# Substitutions in a minibinder against a glutathione S-transferase family protein

The surface covered by the binder combined loops and helices of a glutathione S-transferase family protein from Cyanobacteriota, with aromatic and aliphatic side chains set among small polar ones. The binder was a 64-residue, three-helix miniprotein.

Target sequence: MLKLYHNPISANSRRVWVALLEKDIPFEQVIVKLDGDQFAPEFVEISPFHHIPVLVDGDFILVESLAILDYLEAKYSQTPLLPTDAKALATVRMVEMVTVNELSPILTRLSSEIMGFTKEPEKLEQAKQKAHKVLNFFEGLLGGHPYFISNCLTRADIVAGTMIPWLPSLGVPLDEYPKLKYCSELTQLI

Starting binder sequence: SEEEEEDEEVFEKAKEIVKEFKKEGLTDEEKRAILKRLAKVLEKMSSDARFLVRPIYMYLYDFF

Predicted structure:
């Protein structure tokens, strides 16, 4: 039985959680509490960098949500979340990497401003503008389709969809991006 | 209101603990102890204001 070490509020963990549900893979949930459990000696043994999610498959221990998704794709191929067409595959990977490399730092900066650790109005506005650039880019990629790859749910929708819904609470509303808003809502309810 | 003032005090205390956690050179044991203290402080947040806890964790764990 696969074990998923996670917490339900973690966007990175949700990427793996949604993939397991979509692929109909049985797994055990192991809840990692937000009271220092990620730094407990027994957890550090399986996650030396203190992160969730962690997937455990017998003696095989795997960290990094995107690597875990690759493992699940290779091992459980009956419900694919990656296309095989070269351009479609590249588009999925592009959306994943833009999410990780561009949106994650934006969320951290916006959170720092909300917490009051930084009070830099120009940098706050720059972060919001960068967020709108990413959202415009993603909205354009969706075109007239419900998912990034036409009518097919892929890891692109899952990875972007777990992070984008946090933006409104950080001062970046989604009203201008109706297609993307709908796509991201699908991953919140799974 | 008194409840809102109490929740603001809890939030400000939590922010100070987050600053401690972000200091360089902490051991895993020290980080764990700080996070246990943070969790106890956040338990004091009223049930109506617990949604304000999310930005704390978002900043603290890089949206883990």
């Amino acid at each position: 039985m696969l074990k998923l070490y996670h917490n339900p509020i973690s966007a990175n963990s949700r990427r793996v959680w949604v993939a397991l549900l979509e692929k109909d893979i049985p797994f055990e949930q192991v809840i990692v509490k937000l009271d220092g459990d990620q730094f407990a000696p027994e957890f550090v043994e399986i996650s030396p960098f203190h992160h969730i999610p962690v997937l455990v498959d017998g003696d095989f221990i795997l960290v990094e949500s995107l690597a875990i998704l690759d493992y699940l794709e290779a091992k459980y191929s009956q419900t694919p979340l990656l296309p095989t067409d070269a351009k479609a595959l590249a588009t999925v990977r592009m959306v994943e990497m833009v999410t990780v490399n561009e949106l994650s730092p934006i969320l951290t900066r916006l959170s720092s401003e909300i917490m009051g650790f930084t009070k830099e109005p120009e940098k706050l506005e720059q972060a919001k503008q960068k967020a709108h650039k990413v959202l415009n880019f993603f909205e354009g990629l969706l075109g007239g389709h419900p998912y990034f790859i036409s009518n097919c749910l892929t890891r692109a929708d899952i990875v972007a969809g777990t992070m984008i819904p946090w933006l409104p609470s950080l001062g970046v509303p989604l009203d201008e991006y109706p297609k993307l808003k709908y796509c991201s809502e699908l991953t919140q309810l799974i | 209101s008194e409840e809102e003032e109490e929740d603001e005090e809890v939030f400000e205390k939590a922010k100070e603990i987050v600053k401690e956690f972000k200091k360089e050179g902490l051991t895993d044991e020290e980080k764990r102890a700080i996070l246990k203290r943070l969790a106890k402080v956040l338990e004091k947040m009223s049930s109506d204001a617990r949604f304000l806890v999310r930005p704390i964790y978002m900043y603290l764990y890089d949206f883990f």

Binder helix 1 initially lay against target M115 and F117, helix 2 against target G36, F39 and H50, and helix 3 across target I9, L34, I114 and W166. All structures and binding changes were computed by a predictive model, and none was measured. Below, residues belong to the binder unless identified as the target's.

Trial 1. What F51→I/P55→I/I56→M did to predicted binding was strengthen it. In helix 3, I51 reached target S169, whereas F51 had lacked a stable partner. I55 retained proline's contact with target I114 and added target L170, while M56 stayed against target M115. Replacing proline may have steadied the helix and extended its nonpolar face, although no substitution was tested alone. All three were carried forward as the running best.

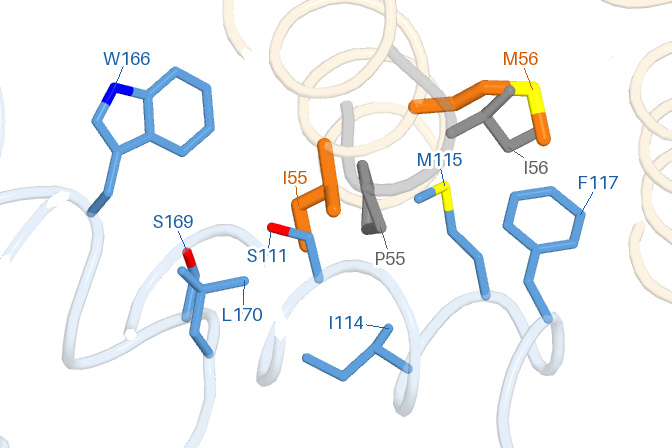
P55→I and I56→M near target I114, M115 and L170, with old side chains in gray, new ones in orange and target residues in blue. Here and below, any dashes link polar atoms that lie close in one sampled model; the discussion ignores those that don't recur across predictions.

Trial 2. The sequence containing K15→W/K22→F was predicted to bind more loosely. In helix 1, W15 kept lysine's contact with target F117 but traded target M115 for target G116. F22 settled against target F117, which K22 had only grazed. Extra aromatic bulk at this loop apparently offered no net advantage, and the pair was dropped.

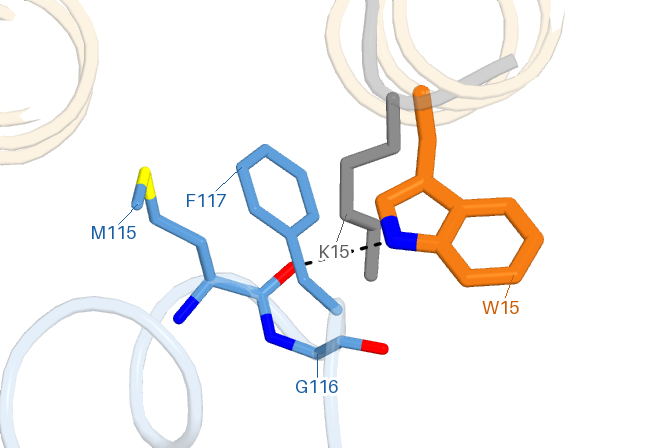
K15→W beside target M115, G116 and F117.

Trial 3. The predicted binding outlook for F11→M/E29→D was neutral. M11 in helix 1 only brushed target M115, where the phenyl ring had rested, but L52 gained contact with that methionine, possibly compensating. Position 29 in helix 2 made no lasting target contact with either acidic side chain. The running best was unchanged.

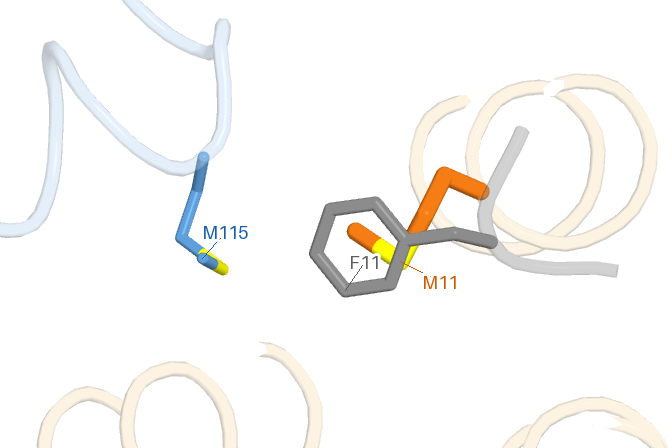
F11→M beside target M115.

Trial 4. The bottom line on R54→S/M58→D was that modelled binding was unaffected. In helix 3, S54 still met target W166 but lost target I9. D58 gave up methionine's packing against target W166 and hydrogen-bonded to target S111. The polar bond may have offset the lost nonpolar contact. Neither substitution was retained.

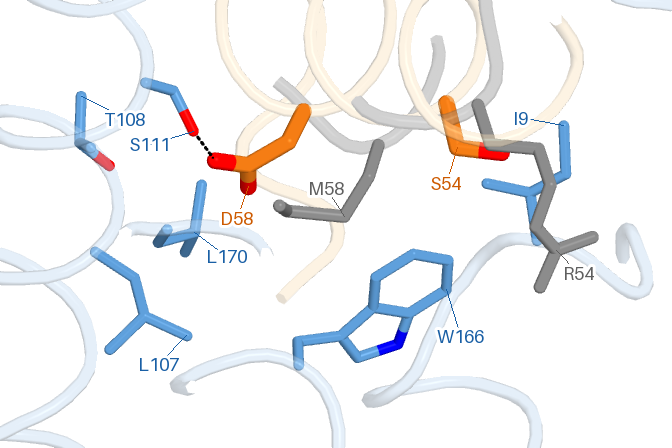
R54→S and M58→D near target I9, S111 and W166.

Trial 5. For this binder, R32→L/Y59→L was predicted to be binding-neutral. L32 in helix 2 covered target G36, F39 and A40 just as arginine had, suggesting that this packing needed no charge. L59 in helix 3 kept target S111 and F117 but lost tyrosine's reach to target S112 and M115. The running best stood.

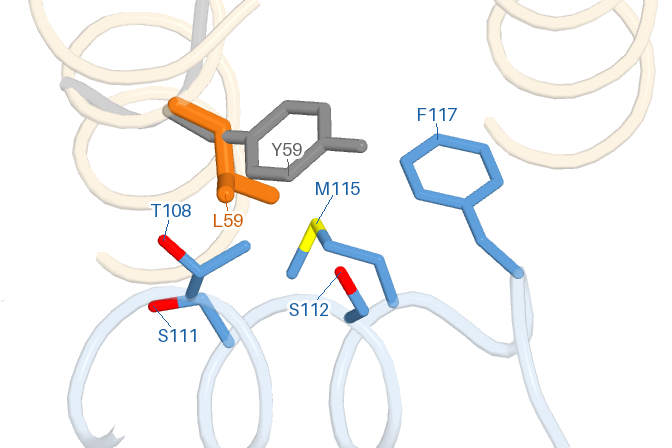
Y59→L near target S111, S112, M115 and F117.

Trial 6. For the K15→N/F21→N variant, the computed verdict was strongly detrimental. N15 remained against target F117 and hydrogen-bonded to the backbone of target M115. N21, also in helix 1, lost the aromatic contact with target F39, and elsewhere Y61 and D62 lost hydrogen bonds to target L34 and S10, respectively. Removing the ring-to-ring packing was a plausible cause, though inseparable from the change at position 15. The variant was rejected.

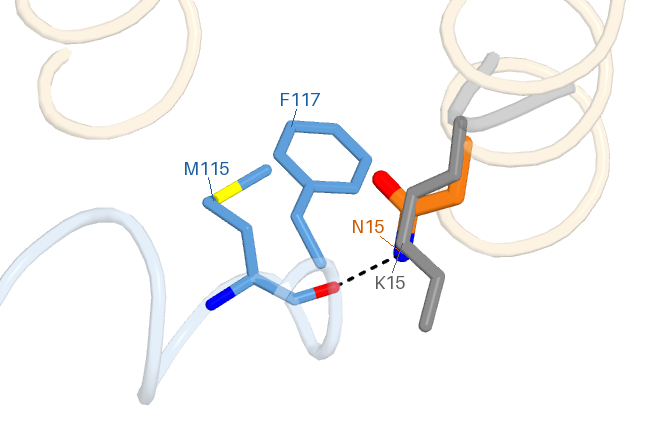
K15→N beside target M115 and F117.

Trial 7. What Y59→E/F64→I did to expected binding was weaken it. E59 hydrogen-bonded to target S111 and S112 but no longer covered target M115 and F117. Terminal residue 64 skimmed target H51 in both forms. The new bonds may not have repaid the cost of placing a charge where a ring had covered nonpolar surface. The pair was discarded.

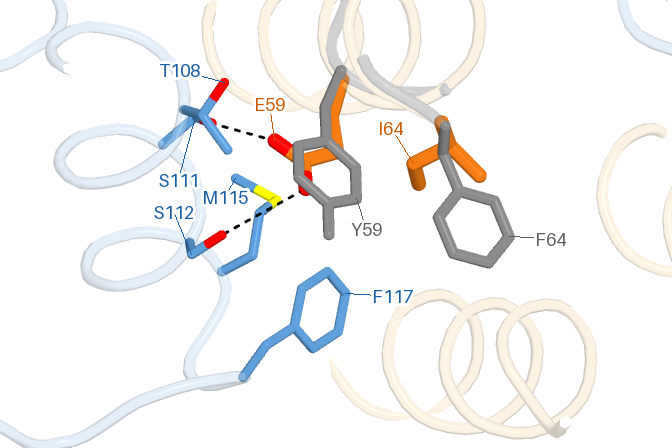
Y59→E and F64→I, shown with target S111, S112, M115 and F117.

Trial 8. The sequence containing M58→D/Y61→L/F63→N was predicted to bind about as tightly as the running best. D58 lost target W166, and N63 left the patch around target L107 and M163. Y61 had nestled among target I9, L34, Q38 and I52, hydrogen-bonding to the backbone of target V32 and L34; L61 instead met target F39 and H50. The binder shifted, and K22 bonded to the backbone of target F117, so the new placement may have balanced the losses. Nothing was carried forward.

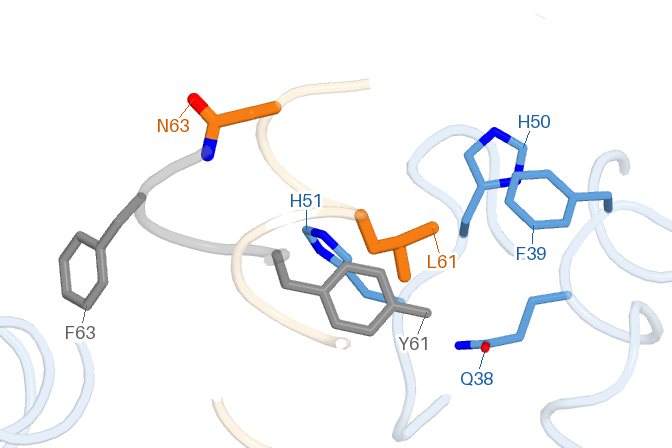
Y61→L and F63→N near target Q38, F39, H50 and H51, with the old binder superimposed on the new pose.

Trial 9. The modelled binding outlook for R32→M/Y59→L/D62→S was strongly negative. M32 preserved arginine's packing, and L59 again lost target S112 and M115. In the binder's terminal loop, D62 had hydrogen-bonded to target S10 and N12 and to the backbone of target A11 and N12, whereas S62 held no stable contact. Because trial 5 had tolerated L59 with a nonpolar residue at position 32, loss of this carboxylate network was the likeliest explanation. The set was rejected.

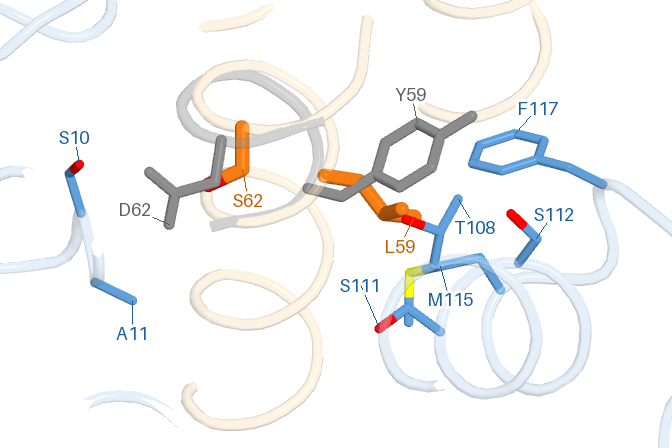
Y59→L and D62→S, shown with target S10, A11, S111 and F117.

Trial 10. The bottom line on K15→D/A39→L was much poorer predicted binding. The shorter D15 kept target F117 but lost target M115. L39 in helix 2 met target D35, as alanine had, while R32 lost target F39 and Y61 lost target Q38. Leucine's bulk may have disturbed the fit along this stretch, though the aspartate could also have contributed. Neither was kept.

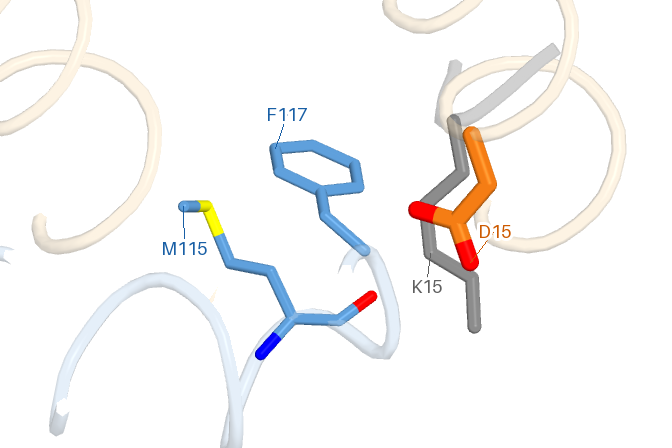
K15→D beside target M115 and F117.

Trial 11. For this binder, M56→Q/Y61→L was predicted to hinder binding. The more polar Q56 still lay against target M115, but L61 retained none of tyrosine's packing or backbone hydrogen bonds. The binder moved, separating I51 from target S169 and R54 from target I9. Since L61 had also appeared in neutral trial 8, the decline could not be assigned to it alone. The running best stayed in place.

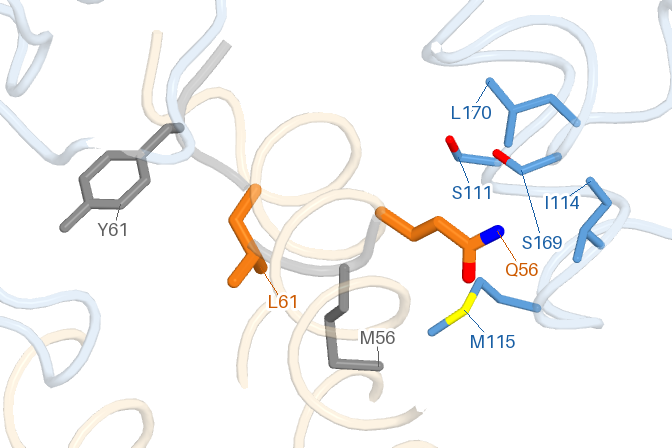
M56→Q and Y61→L, shown with target I114, M115 and S169 and with the old binder overlaid on the new pose.

Trial 12. The K15→E/M58→F variant was computed to be inconsequential for binding. E15 kept target F117 and lost target M115, while F58 added target I9 to the existing contact with target W166. D62 lost a hydrogen bond to target N12. Gains and losses may have cancelled, and the result suggested that negative charge at position 15 did not alone explain trial 10. The pair was not adopted.

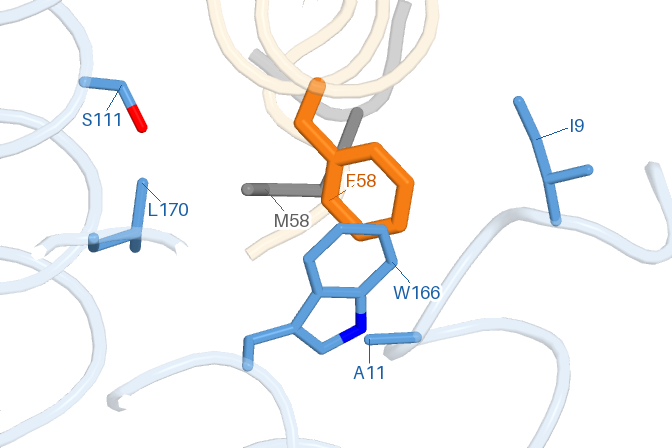
M58→F near target I9 and W166.

Trial 13. What R54→M/Y61→D did to predicted binding was leave it essentially as it was. M54 reproduced arginine's packing against target I9 and W166. D61 surrendered tyrosine's extensive contacts around target L34 and merely grazed target H51. The contacts did not explain why this cost so little. The running best was retained.

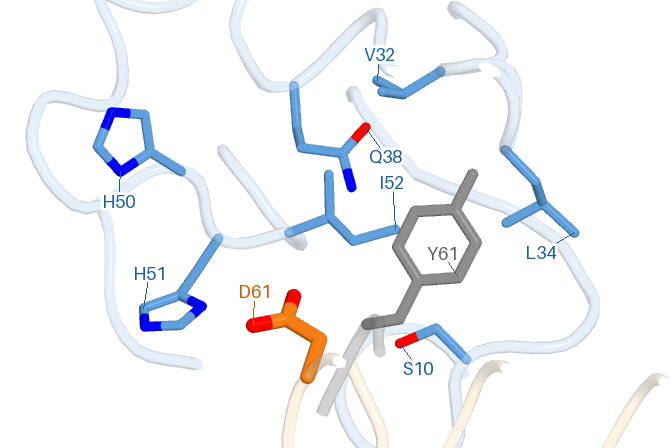
Y61→D near target V32, L34, Q38 and H51.

Trial 14. The sequence containing K36→R/M58→R was expected to bind with similar tightness. R36 in helix 2 lay more fully against target D35 than lysine had. R58 kept target W166, reached target L107 and hydrogen-bonded to target S111, consistent with its long aliphatic stem and polar tip. However, K15 lost target M115 and F63 lost target M163, perhaps offsetting those gains. The variant was set aside.

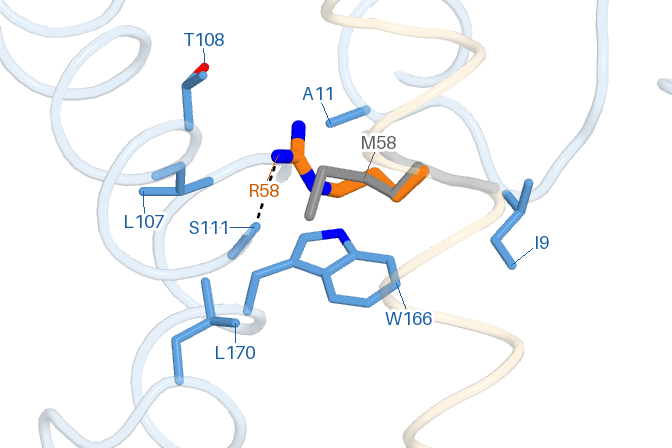
M58→R near target L107, S111 and W166.

Trial 15. The computed binding outlook for R54→V/Y57→I was negative. Position 54 moved from target I9 and W166 to target L34, and position 57 from target I9 and L34 to target M115. As the binder repositioned, I51, I55 and M58 lost target S169, L170 and W166, respectively. The shorter, branched side chains may have failed to hold helix 3 in register, and both were dropped.

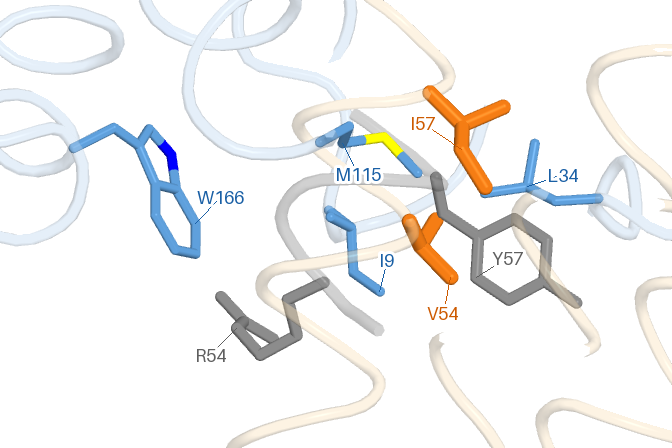
R54→V and Y57→I, shown with target I9, L34, M115 and W166.

Trial 16. The bottom line on K19→I/Y59→W was improved binding in the model. I19 in helix 1 lightly touched target F117, whereas K19 had no consistent partner in the running best. W59 kept tyrosine's contacts with target S111, M115 and F117, though not target S112, and M56 also reached target F117. The larger indole may have covered this nonpolar patch better, although its effect was not isolated. Both substitutions entered the running best.

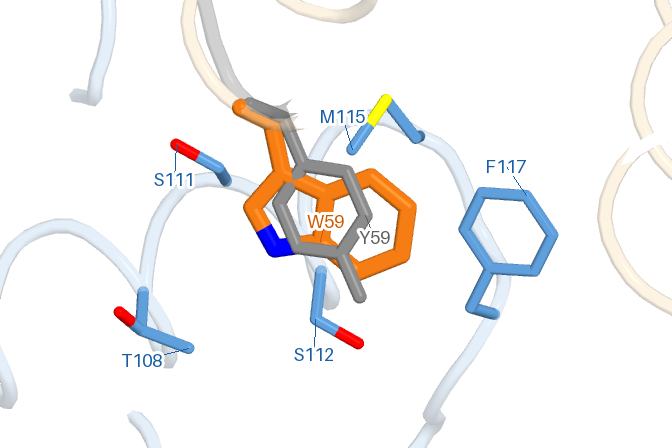
Y59→W near target S111, M115 and F117.

Trial 17. For this binder, K36→R/L52→I was predicted to help binding. R36, like lysine, only skirted target D35, and I52 in helix 3 added a glancing contact with target M115 to that with target I114. Elsewhere, R32 formed a salt bridge with target D37, M58 reached target I9 and W59 reached target S112, while Y61 lost a hydrogen bond to target N7. The benefit therefore seemed indirect and could not be credited to either substitution alone. Both were carried forward.

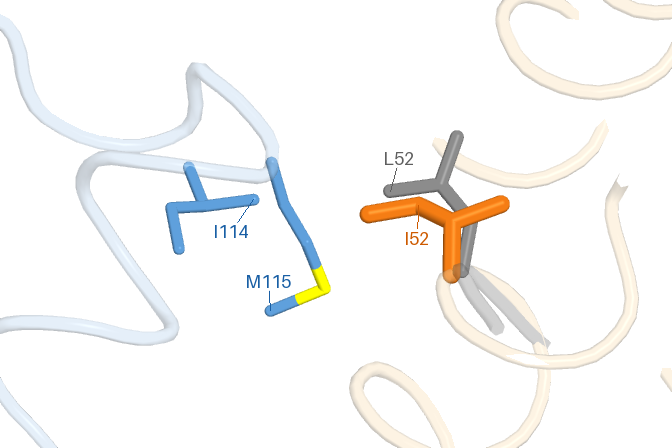
L52→I beside target I114 and M115.

The best design overall came from trial 17 and carried K19→I/K36→R/F51→I/L52→I/P55→I/I56→M/Y59→W. It was predicted to bind far better than the starting design, with a confidently modelled interface.

Final binder sequence: SEEEEEDEEVFEKAKEIVIEFKKEGLTDEEKRAILRRLAKVLEKMSSDARIIVRIMYMWLYDFF

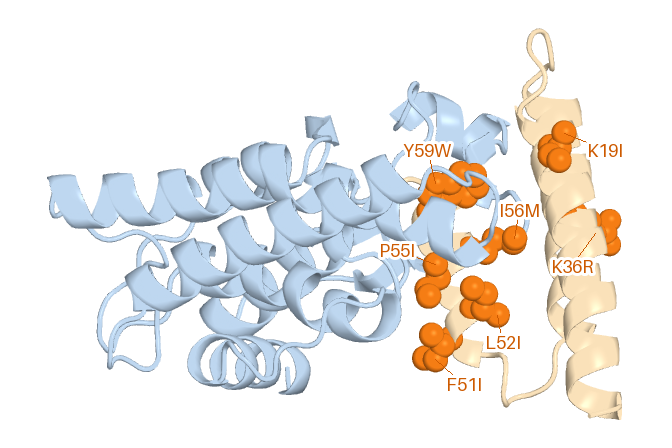
The whole final complex, with the target in pale blue, the binder in pale orange and side chains that differ from the start as orange spheres.

Overall, the predictions favored nonpolar coverage of target M115, F117 and L170 by helix 3, with isoleucine at position 55, methionine at 56 and a large aromatic at 59, supported by isoleucines at 51 and 52. On the other flank, they favored keeping F21 against target F39, a long side chain at 32 and a small one at 39. They also favored keeping aspartate at 62, beside target N12. Positions 54 and 58 accepted varied chemistry, and Y61 was sometimes replaceable despite its many contacts.

Because substitutions were always tested in groups, the changes to avoid were inferred. The predictions disfavored variants carrying a small polar residue at 21, serine at 62, glutamate at 59, glutamine at 56 with leucine at 61, aspartate at 15 with added bulk at 39, paired aromatics at 15 and 22, or short branched residues at both 54 and 57.